# Mutating an antibody Fv against a Streptomyces acyl carrier protein

The surface this antibody covered on the Streptomyces acyl carrier protein was mostly helical, with a hydrophobic patch of methionine and isoleucines bordered by serines and acidic side chains. All structures and binding effects here were computed, and would need experiments to confirm them.

Target: MTTATNAERRTQIKGIICDILEIEPSDMTGTSRFKEDHEADSMGAIEILSTLERTYGIDLDQSVLPRLVHLDAVVAVVDQAVADK

Starting Fv: VH: QVQLKESGPGLVAPSQSLSITCTVSGFSLTNYAVHWVRQPPGKGLEWLGVIWKRGSTSYNSALMSRLSINRDNSKSQVFLKLNSLQTDDTAIYYCARDKPKAPHRMDYWGQGTLVTVSA VL: DIQMTQSPASLSASVGETVTITCRASENIYNDLAWYQHKQGKSPQLLVYNANNLAEGVPSRFSGSGSGTQFSLKINSLQPEDFGSYYCQHIYDRPLTFGGGTKLEIK

Modelled complex:
């Protein structure tokens, strides 16, 4: 149950990130780095954070911005925030 | 070809709400972010917030209890609302376009609109 | 919030001189810094993004440098149209704070 929901959330988050950063989904892995591997900047991370807050109805402290370095890190942040609400 | 133009009330009383419209042309709001920036008289530039291409917003925390940014994509308009006005909200208000892909930059700005908050 | 400290606050120079304006961030912002020119009665114009990339249409006499917490805008061979105010801005996290500005007056 939660595993299927988590897998769906990860797919959704990947789609959101790739749309925001204008990355082909096949080019992004769980550990490929937004800034170093995909040429993102810090404003990309700010948009990702605000979009995930809106999408999942969660509050993400801006202190998490430095942790939003790749897909797996973003999923971990969102999963934790969803669990805490 | 790319243009942004702010339209606001000019003079507003304290405790009222400010509404400013940024009308854009030459690009789609679904593809670009729009920032709001103001400059009080004799002071520097202050970033207020942004509406991103997907419609989410980010705000300056100093103002976020009073500030909202919305848009109507079909009318090519972005709206700034600032509640509970004080005299130190007097400023020239600008909207500016942000490129959708890194490196992000506010490349086109409106001409600005002066809003005076005075009894 | 990240504070951006610009210096000098004001500066007078002659046409043909070279000037440097500095901007210091209170925290590491890597290269997430932009420079703007703002002439009274006009809208701000982007000069430099990512600390050292010249914006389209900006004369090559402008250049930006720096990373981390220390940044500079250099203007070679000042022209009469260069007078006005200059602002740095970081884009590292919210709020996207501007520096206090530098007013450049041409003698």
């Amino acid at each position: 149950m939660t595993t299927a929901t988590n897998a769906e959330r990860r797919t959704q988050i990947k789609g959101i990130i790739c749309d925001i950063l204008e990355i082909e989904p096949s080019d992004m892995t769980g550990t490929s780095r937004f800034k170093e591997d995909h040429e993102a900047d810090s404003m990309g991370a700010i948009e990702i954070l605000s979009t995930l807050e809106r999408t999942y109805g969660i509050d993400l402290d801006q202190s998490v911005l430095p942790r939003l370095v790749h897909l797996d890190a973003v999923v971990a942040v969102v999963d934790q925030a969803v669990a805490d609400k | 070809q790319v243009q942004l133009k702010e339209s606001g009330p000019g003079l507003v009383a304290p405790s009222q709400s400010l509404s400013i419209t940024c009308t854009v042309s030459g690009f789609s709001l679904t593809n670009y972010a729009v920032h709001w920036v103001r400059q009080p008289p004799g002071k520097g530039l202050e970033w207020l917030g942004v509406i991103w291409k997907r419609g989410s917003t980010s705000y300056n925390s100093a103002l976020m209890s009073r500030l909202s940014i919305n848009r109507d994509n079909s009318k090519s308009q972005v709206f700034l609302k600032l509640n509970s006005l004080q005299t130190d909200d007097t400023a020239i208000y600008y909207c500016a376009r942000d490129k959708p892909k890194a490196p992000h930059r506010m490349d086109y700005w409106g001409q600005g609109t002066l809003v005076t908050v005075s009894a | 919030d990240i504070q951006m400290t610009q210096s000098p606050a004001s500066l007078s120079a002659s046409v043909g001189e070279t000037v440097t304006i500095t901007c210091r961030a209170s925290e590491n912002i890597y290269n997430d810094l932009a420079w703007y020119q703002h002439k009274q009665g006009k809208s701000p114009q982007l000069l430099v993004y990512n600390a050292n990339n010249l914006a389209e249409g900006v004369p090559s006499r402008f250049s930006g440098s720096g990373s981390g917490t220390q940044f500079s805008l250099k203007i070679n061979s000042l022209q009469p149209e260069d007078f006005g105010s200059y602002y740095c801005q970081h884009i590292y996290d919210r709020p996207l704070t501007f520096g206090g500005g530098t007013k450049l007056e041409i003698k």

Numbering is sequential along each chain, not an antibody scheme. Each mutant was made from, and compared with, the best design so far, called the template.

Initially, heavy Trp52 lay against target Met43, Ile46 and Glu47, while heavy Lys53 and Arg54 formed salt bridges with target Glu22 and Asp19, respectively. Heavy His104 and light Ile91 and Leu96 also gathered around target Met43.

## Heavy Trp52Asn/Gly55Tyr/Ser58Lys

The heavy Trp52Asn/Gly55Tyr/Ser58Lys mutant was dropped, being predicted to bind far worse. It could not be placed reliably on the target. Asparagine lacks the broad ring that covered target Met43 and Ile46, a plausible cost, though the other mutations may have contributed.

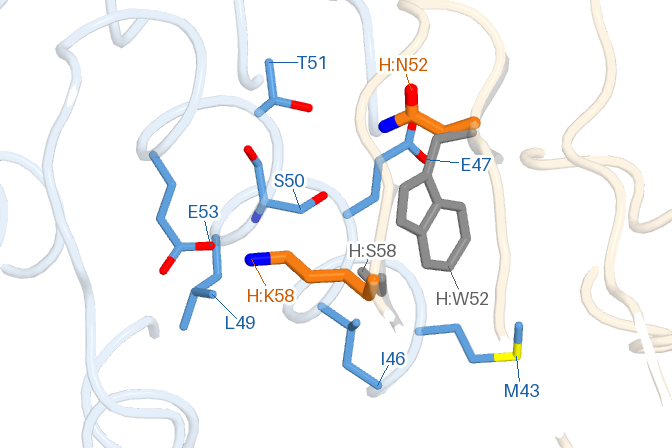
Heavy Trp52Asn/Ser58Lys overlaid on the template pose near target Met43, Ile46 and Ser50, with old side chains gray, new ones orange and target residues blue. Throughout, dashed lines are the polar contacts of just the one model drawn; the text counts only contacts that most of the models share.

## Heavy His35Ala/Ser56Trp/Asp98Ile

With heavy His35Ala/Ser56Trp/Asp98Ile, the antibody was expected to bind far worse. Heavy Ser56 had hydrogen-bonded to target Ser50 and Thr51, while the other two residues grazed target Met43. Tryptophan may have crowded the helix, but no dependable pose emerged to show it.

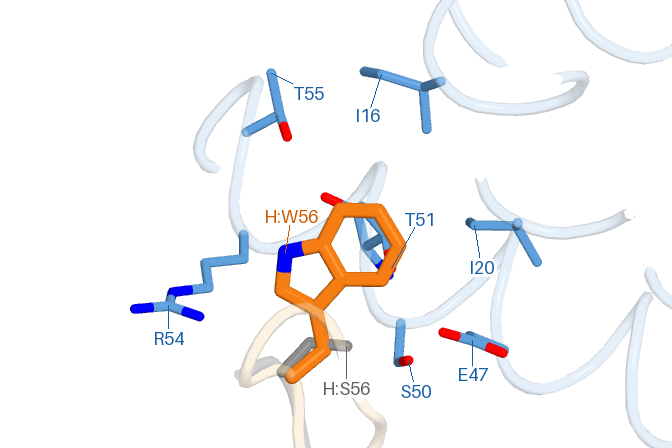
Heavy Ser56Trp overlaid on the template pose near target Ser50, Thr51 and Arg54.

## Heavy Ser56Arg/Lys101Gly, light Ile91Arg

The prediction for heavy Ser56Arg/Lys101Gly with light Ile91Arg was a large loss of binding. The pose became uncertain. Glycine removed the side chain resting on target Glu22, and light Arg91 probably brought charge against hydrophobic target Met43.

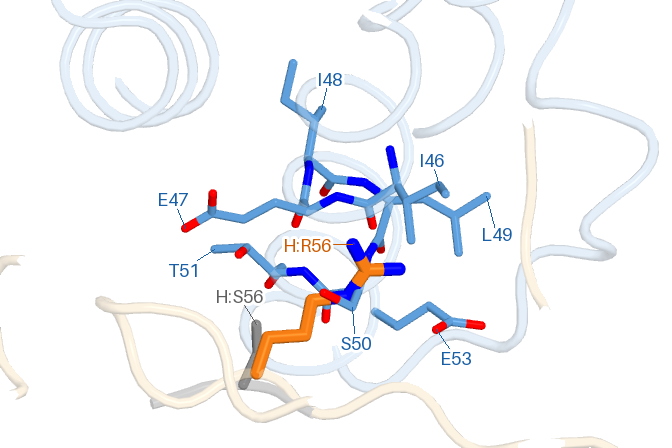
Heavy Ser56Arg overlaid on the template pose near target Glu47, Ser50 and Thr51.

## Heavy Ala102Lys, light Leu96Val

Heavy Ala102Lys with light Leu96Val gave a much weaker predicted binder than the template, with no settled pose. Lysine might seem suited to target Asp41, but it may not have fitted where alanine nestled against target Ala40 and Asp41. Valine also offered less reach toward target Met43.

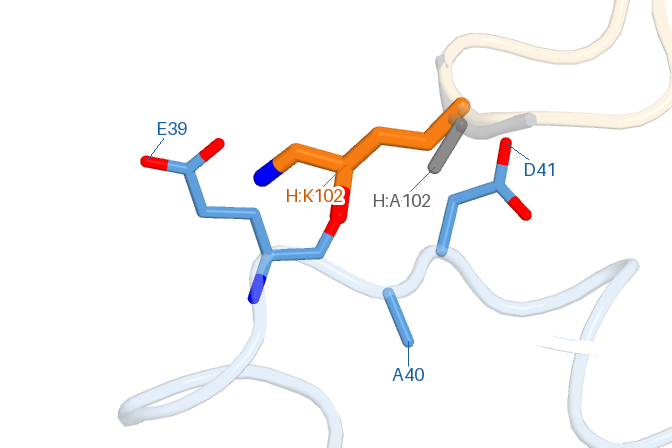
Heavy Ala102Lys beside target Glu39, Ala40 and Asp41.

## Heavy Ser56Arg/Ser58Phe, light Ile91Val

After heavy Ser56Arg/Ser58Phe with light Ile91Val, the modelled interface was far less stable. Two serines near target Ser50 became bulky, and a side chain touching target Met43 shrank. Without a trustworthy pose, crowding and lost packing remained guesses.

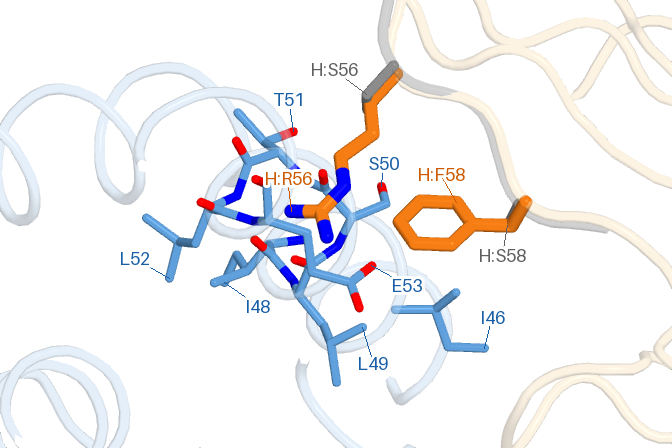
Heavy Ser56Arg/Ser58Phe overlaid on the template pose near target Ile46, Ser50 and Glu53.

## Heavy Gly55Asp, light Leu96Trp

Heavy Gly55Asp with light Leu96Trp greatly loosened the predicted grip. No clear binding mode remained. The glycine backbone had hydrogen-bonded to target Arg54, and aspartate may have distorted that turn despite its complementary charge. Tryptophan may have been too large beside target Met43.

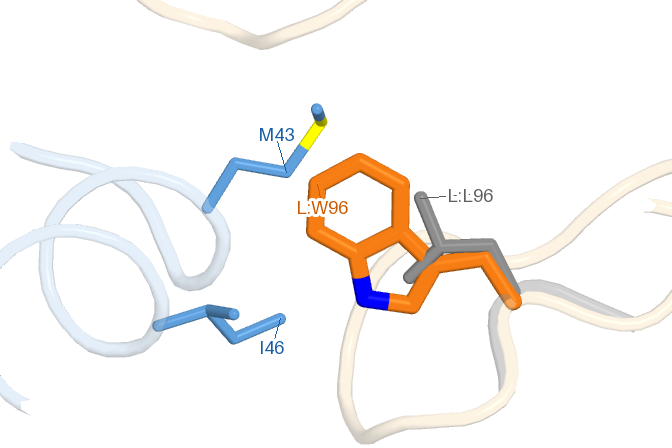
Light Leu96Trp overlaid on the template pose near target Met43 and Ile46.

## Heavy Pro100Arg/His104Gly

The heavy Pro100Arg/His104Gly mutant was discarded, with far worse predicted binding and no reliable placement. Heavy His104 had held target Asp41 through backbone and side-chain hydrogen bonds. Removing its ring, along with a proline, probably cost both contact and loop rigidity.

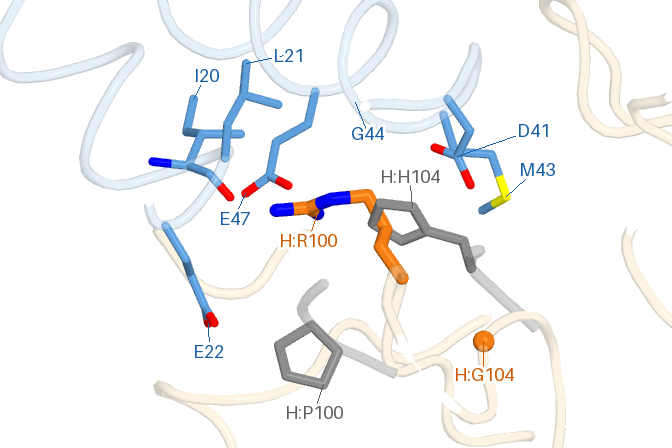
Heavy Pro100Arg/His104Gly overlaid on the template pose near target Glu22, Asp41 and Met43.

## Heavy Ala102Lys/Pro103Lys/His104Asn

Given heavy Ala102Lys/Pro103Lys/His104Asn, the antibody was predicted to bind far worse. Heavy Lys102 only brushed target Asp41, heavy Lys103 and Asn104 made no lasting contact, and heavy Lys101 left target Glu22. Extra positive charge apparently could not replace a close fit to these acidic loops.

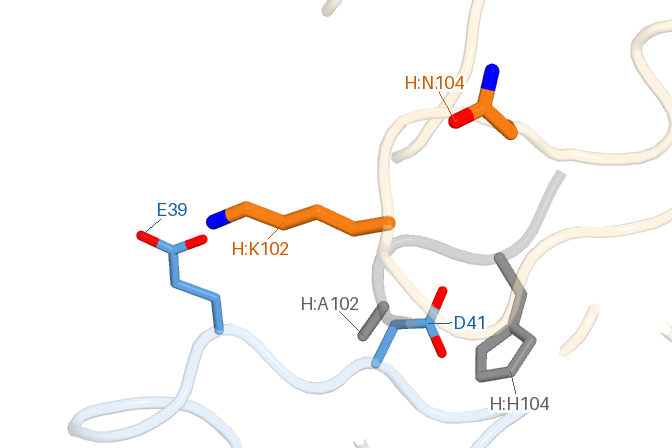
Heavy Ala102Lys/His104Asn near target Glu39 and Asp41, with the template overlaid on the new pose.

## Heavy Ser56Val, light Tyr92Arg/Leu96Gln

The prediction for heavy Ser56Val with light Tyr92Arg/Leu96Gln was a large gain in binding, and this became the template. Heavy Val56 gave up serine's hydrogen bonds and sat against target Ser50, Thr51 and Arg54, suggesting that a compact nonpolar group suited this helix face. Target Ser50 gained hydrogen bonds from heavy Ser58 and light Arg94.

Light Gln96 still touched target Met43, while light Arg92 came near the like-charged target Lys35, hardly an obvious benefit. No single mutation could be credited.

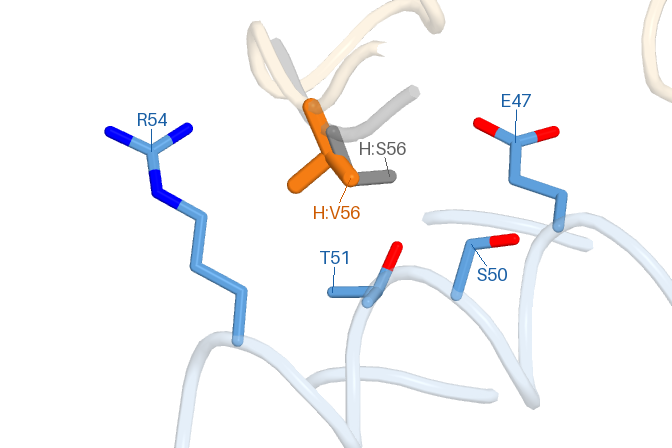
Heavy Ser56Val beside target Ser50, Thr51 and Arg54.

## Heavy Asn31Leu/Val56Gly/Lys101Leu

The heavy Asn31Leu/Val56Gly/Lys101Leu mutant was a much weaker predicted binder than the new template. Its position on the target was unresolved. Glycine removed valine's packing surface, and both leucines replaced polar residues near target Glu22, probably a poor match for a carboxylate.

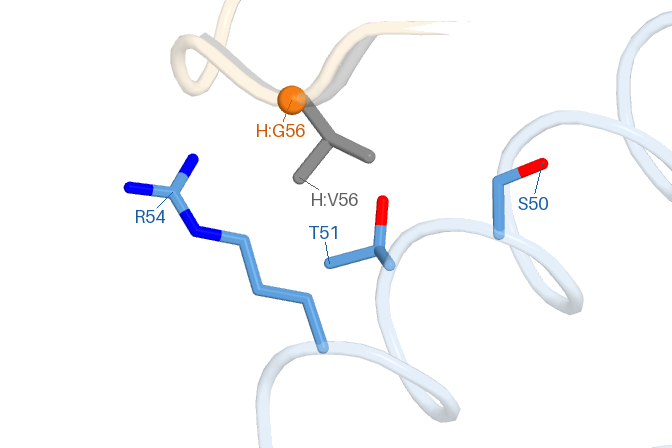
Heavy Val56Gly overlaid on the template pose near target Ser50, Thr51 and Arg54.

## Light Ile91Leu/Gln96Leu

After light Ile91Leu/Gln96Leu, the modelled interface was more stable, and this mutant became the template. Both positions touched target Met43 before and after, so two leucines, one a reversion, plausibly enclosed methionine better. Heavy Lys53 also regained an original hydrogen bond to the backbone of target Ile20, while losing packing against target Asp19.

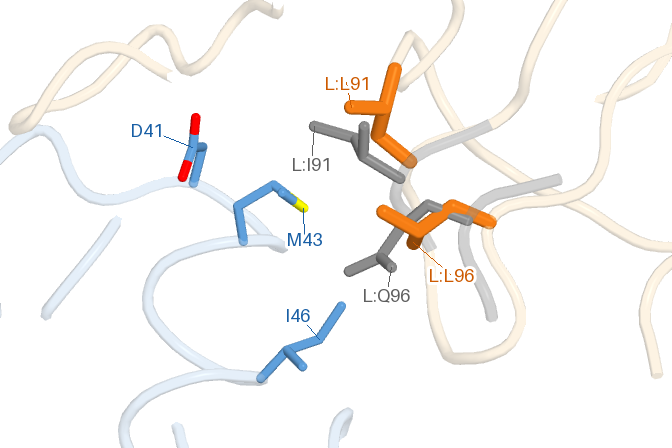
Light Ile91Leu/Gln96Leu beside target Asp41, Met43 and Ile46.

## Heavy His35Val/Arg54Tyr/Ser58Tyr

Heavy His35Val/Arg54Tyr/Ser58Tyr sharply loosened the computed grip, leaving no convincing pose. Tyrosine could not reproduce the salt bridge from heavy Arg54 to target Asp19, and the serine bonded to target Ser50 was gone too.

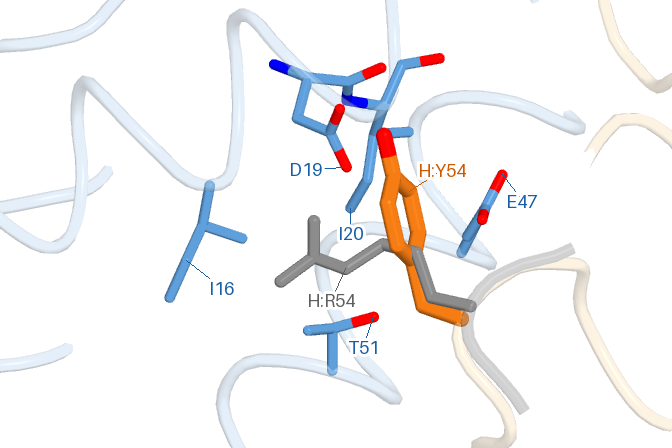
Heavy Arg54Tyr overlaid on the template pose near target Asp19 and Ile20.

## Heavy Ser58Tyr, light Asp93Ser/Leu96Ile

The mutant combining heavy Ser58Tyr and light Asp93Ser/Leu96Ile was dropped for worse predicted binding. Heavy Tyr58 lost the hydrogen bond to target Ser50, and light Ser93 only skimmed target Gln62, where aspartate had packed. Light Ile96 stayed on target Met43, but heavy Trp52 slipped off it. New packing elsewhere apparently did not compensate.

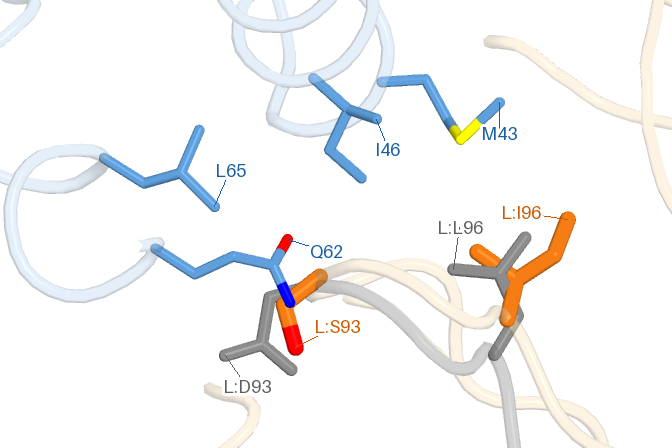
Light Asp93Ser/Leu96Ile beside target Met43, Ile46 and Gln62.

## Heavy Gly55Tyr, light Leu91His/Arg92Tyr

With heavy Gly55Tyr and light Leu91His/Arg92Tyr, binding was expected to be far worse. Light His91 kept contact with target Met43 and hydrogen-bonded to target Ser42. However, light Tyr92 lost the bond that arginine had by then formed with that serine. Hydrogen bonds from heavy position 55 to target Arg54 and from light Arg94 to target Gln62 also disappeared.

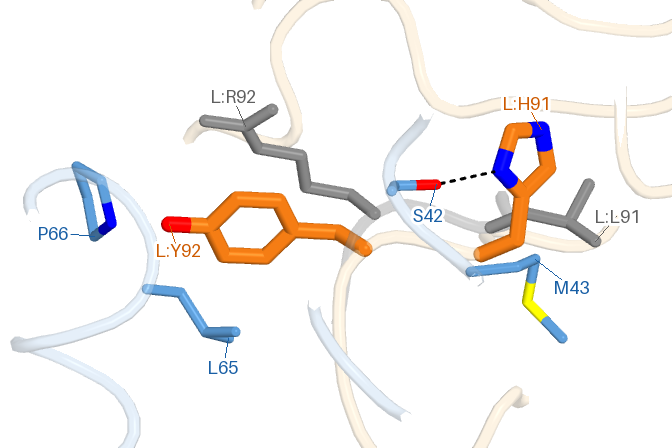
Light Leu91His/Arg92Tyr beside target Ser42, Met43, Leu65 and Pro66.

## Heavy His35Phe/Gly55Asn

The prediction for heavy His35Phe/Gly55Asn was a loss of binding. Heavy Asn55 preserved the backbone bond to target Arg54, and heavy Phe35 made fuller contact with target Met43. Yet heavy Trp52 left that methionine and heavy Lys53 left target Ile20, suggesting that CDR-H2 had shifted.

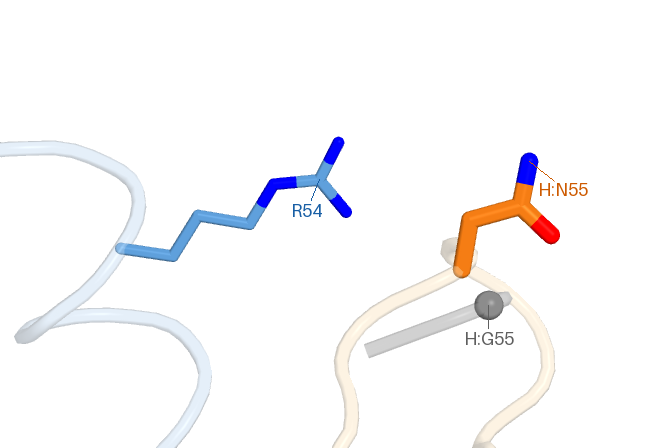
Heavy Gly55Asn beside target Arg54.

## Heavy Ser58Phe/Pro103Lys

The heavy Ser58Phe/Pro103Lys mutant was a far weaker predicted binder than the template, with an ill-defined pose. Phenylalanine had no hydroxyl for target Ser50. The proline had hardly touched target Asp41, so any contribution from it probably lay in shaping CDR-H3.

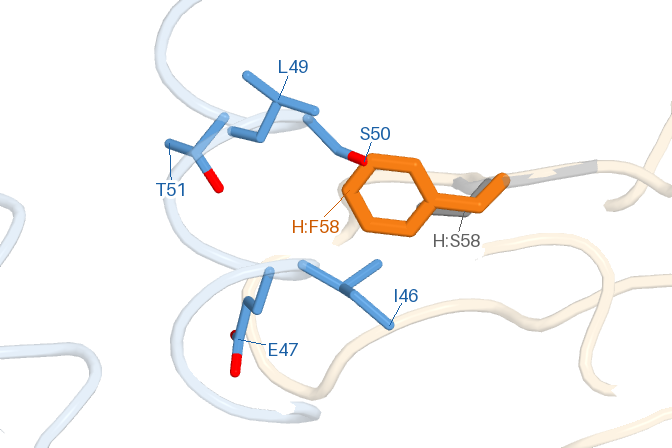
Heavy Ser58Phe overlaid on the template pose near target Ile46 and Ser50.

## Heavy Arg54Tyr/Pro103Lys

After heavy Arg54Tyr/Pro103Lys, the computed interface was far less stable, and its geometry was uncertain. Losing the salt bridge to target Asp19, relaxing CDR-H3, or both could have been responsible.

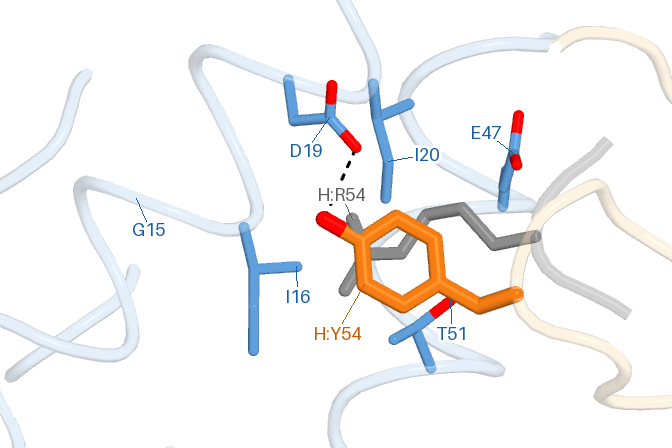
Heavy Arg54Tyr beside target Ile16, Asp19 and Ile20.

## Heavy Ser56Val, light Ile91Leu/Tyr92Arg

The best design carried heavy Ser56Val and light Ile91Leu/Tyr92Arg, with light Leu96 restored. It was predicted to bind far better than the start, with a confidently modelled interface.

Final Fv: VH: QVQLKESGPGLVAPSQSLSITCTVSGFSLTNYAVHWVRQPPGKGLEWLGVIWKRGVTSYNSALMSRLSINRDNSKSQVFLKLNSLQTDDTAIYYCARDKPKAPHRMDYWGQGTLVTVSA VL: DIQMTQSPASLSASVGETVTITCRASENIYNDLAWYQHKQGKSPQLLVYNANNLAEGVPSRFSGSGSGTQFSLKINSLQPEDFGSYYCQHLRDRPLTFGGGTKLEIK

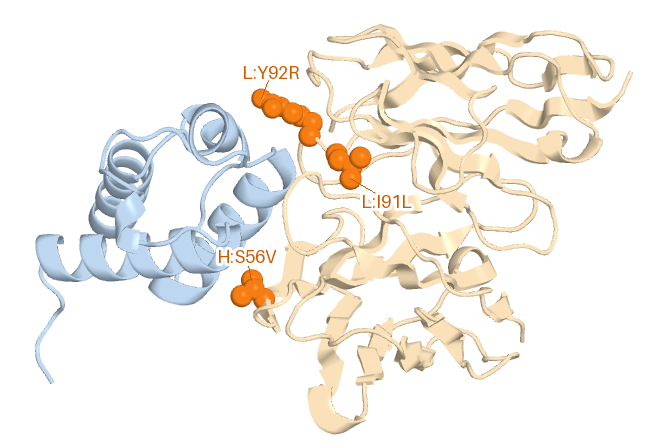
The final complex, with the target pale blue, the binder pale orange and side chains differing from the start as orange spheres.

The predictions favored surrounding target Met43 with heavy Trp52 and His104 and light Leu91 and Leu96. Along the helix bearing target Ser50 and Arg54, they favored compact heavy-chain residues: Gly55 for its backbone, Val56 for packing and Ser58 for its hydroxyl.

At the rim, they favored basic side chains, pairing heavy Lys53, heavy Arg54 and light Arg94 with target Glu22, Asp19 and Glu53, respectively. Hydrogen bonds tied heavy His104 to target Asp41, light Asp32 and Arg92 to target Ser42, and light Arg94 to target Gln62.

They disfavored bulky residues at heavy 55, 56 and 58, lysines at heavy 102 and 103, and replacing heavy Trp52, Arg54 or His104. Because every mutant combined mutations, these preferences for individual positions remained inferences.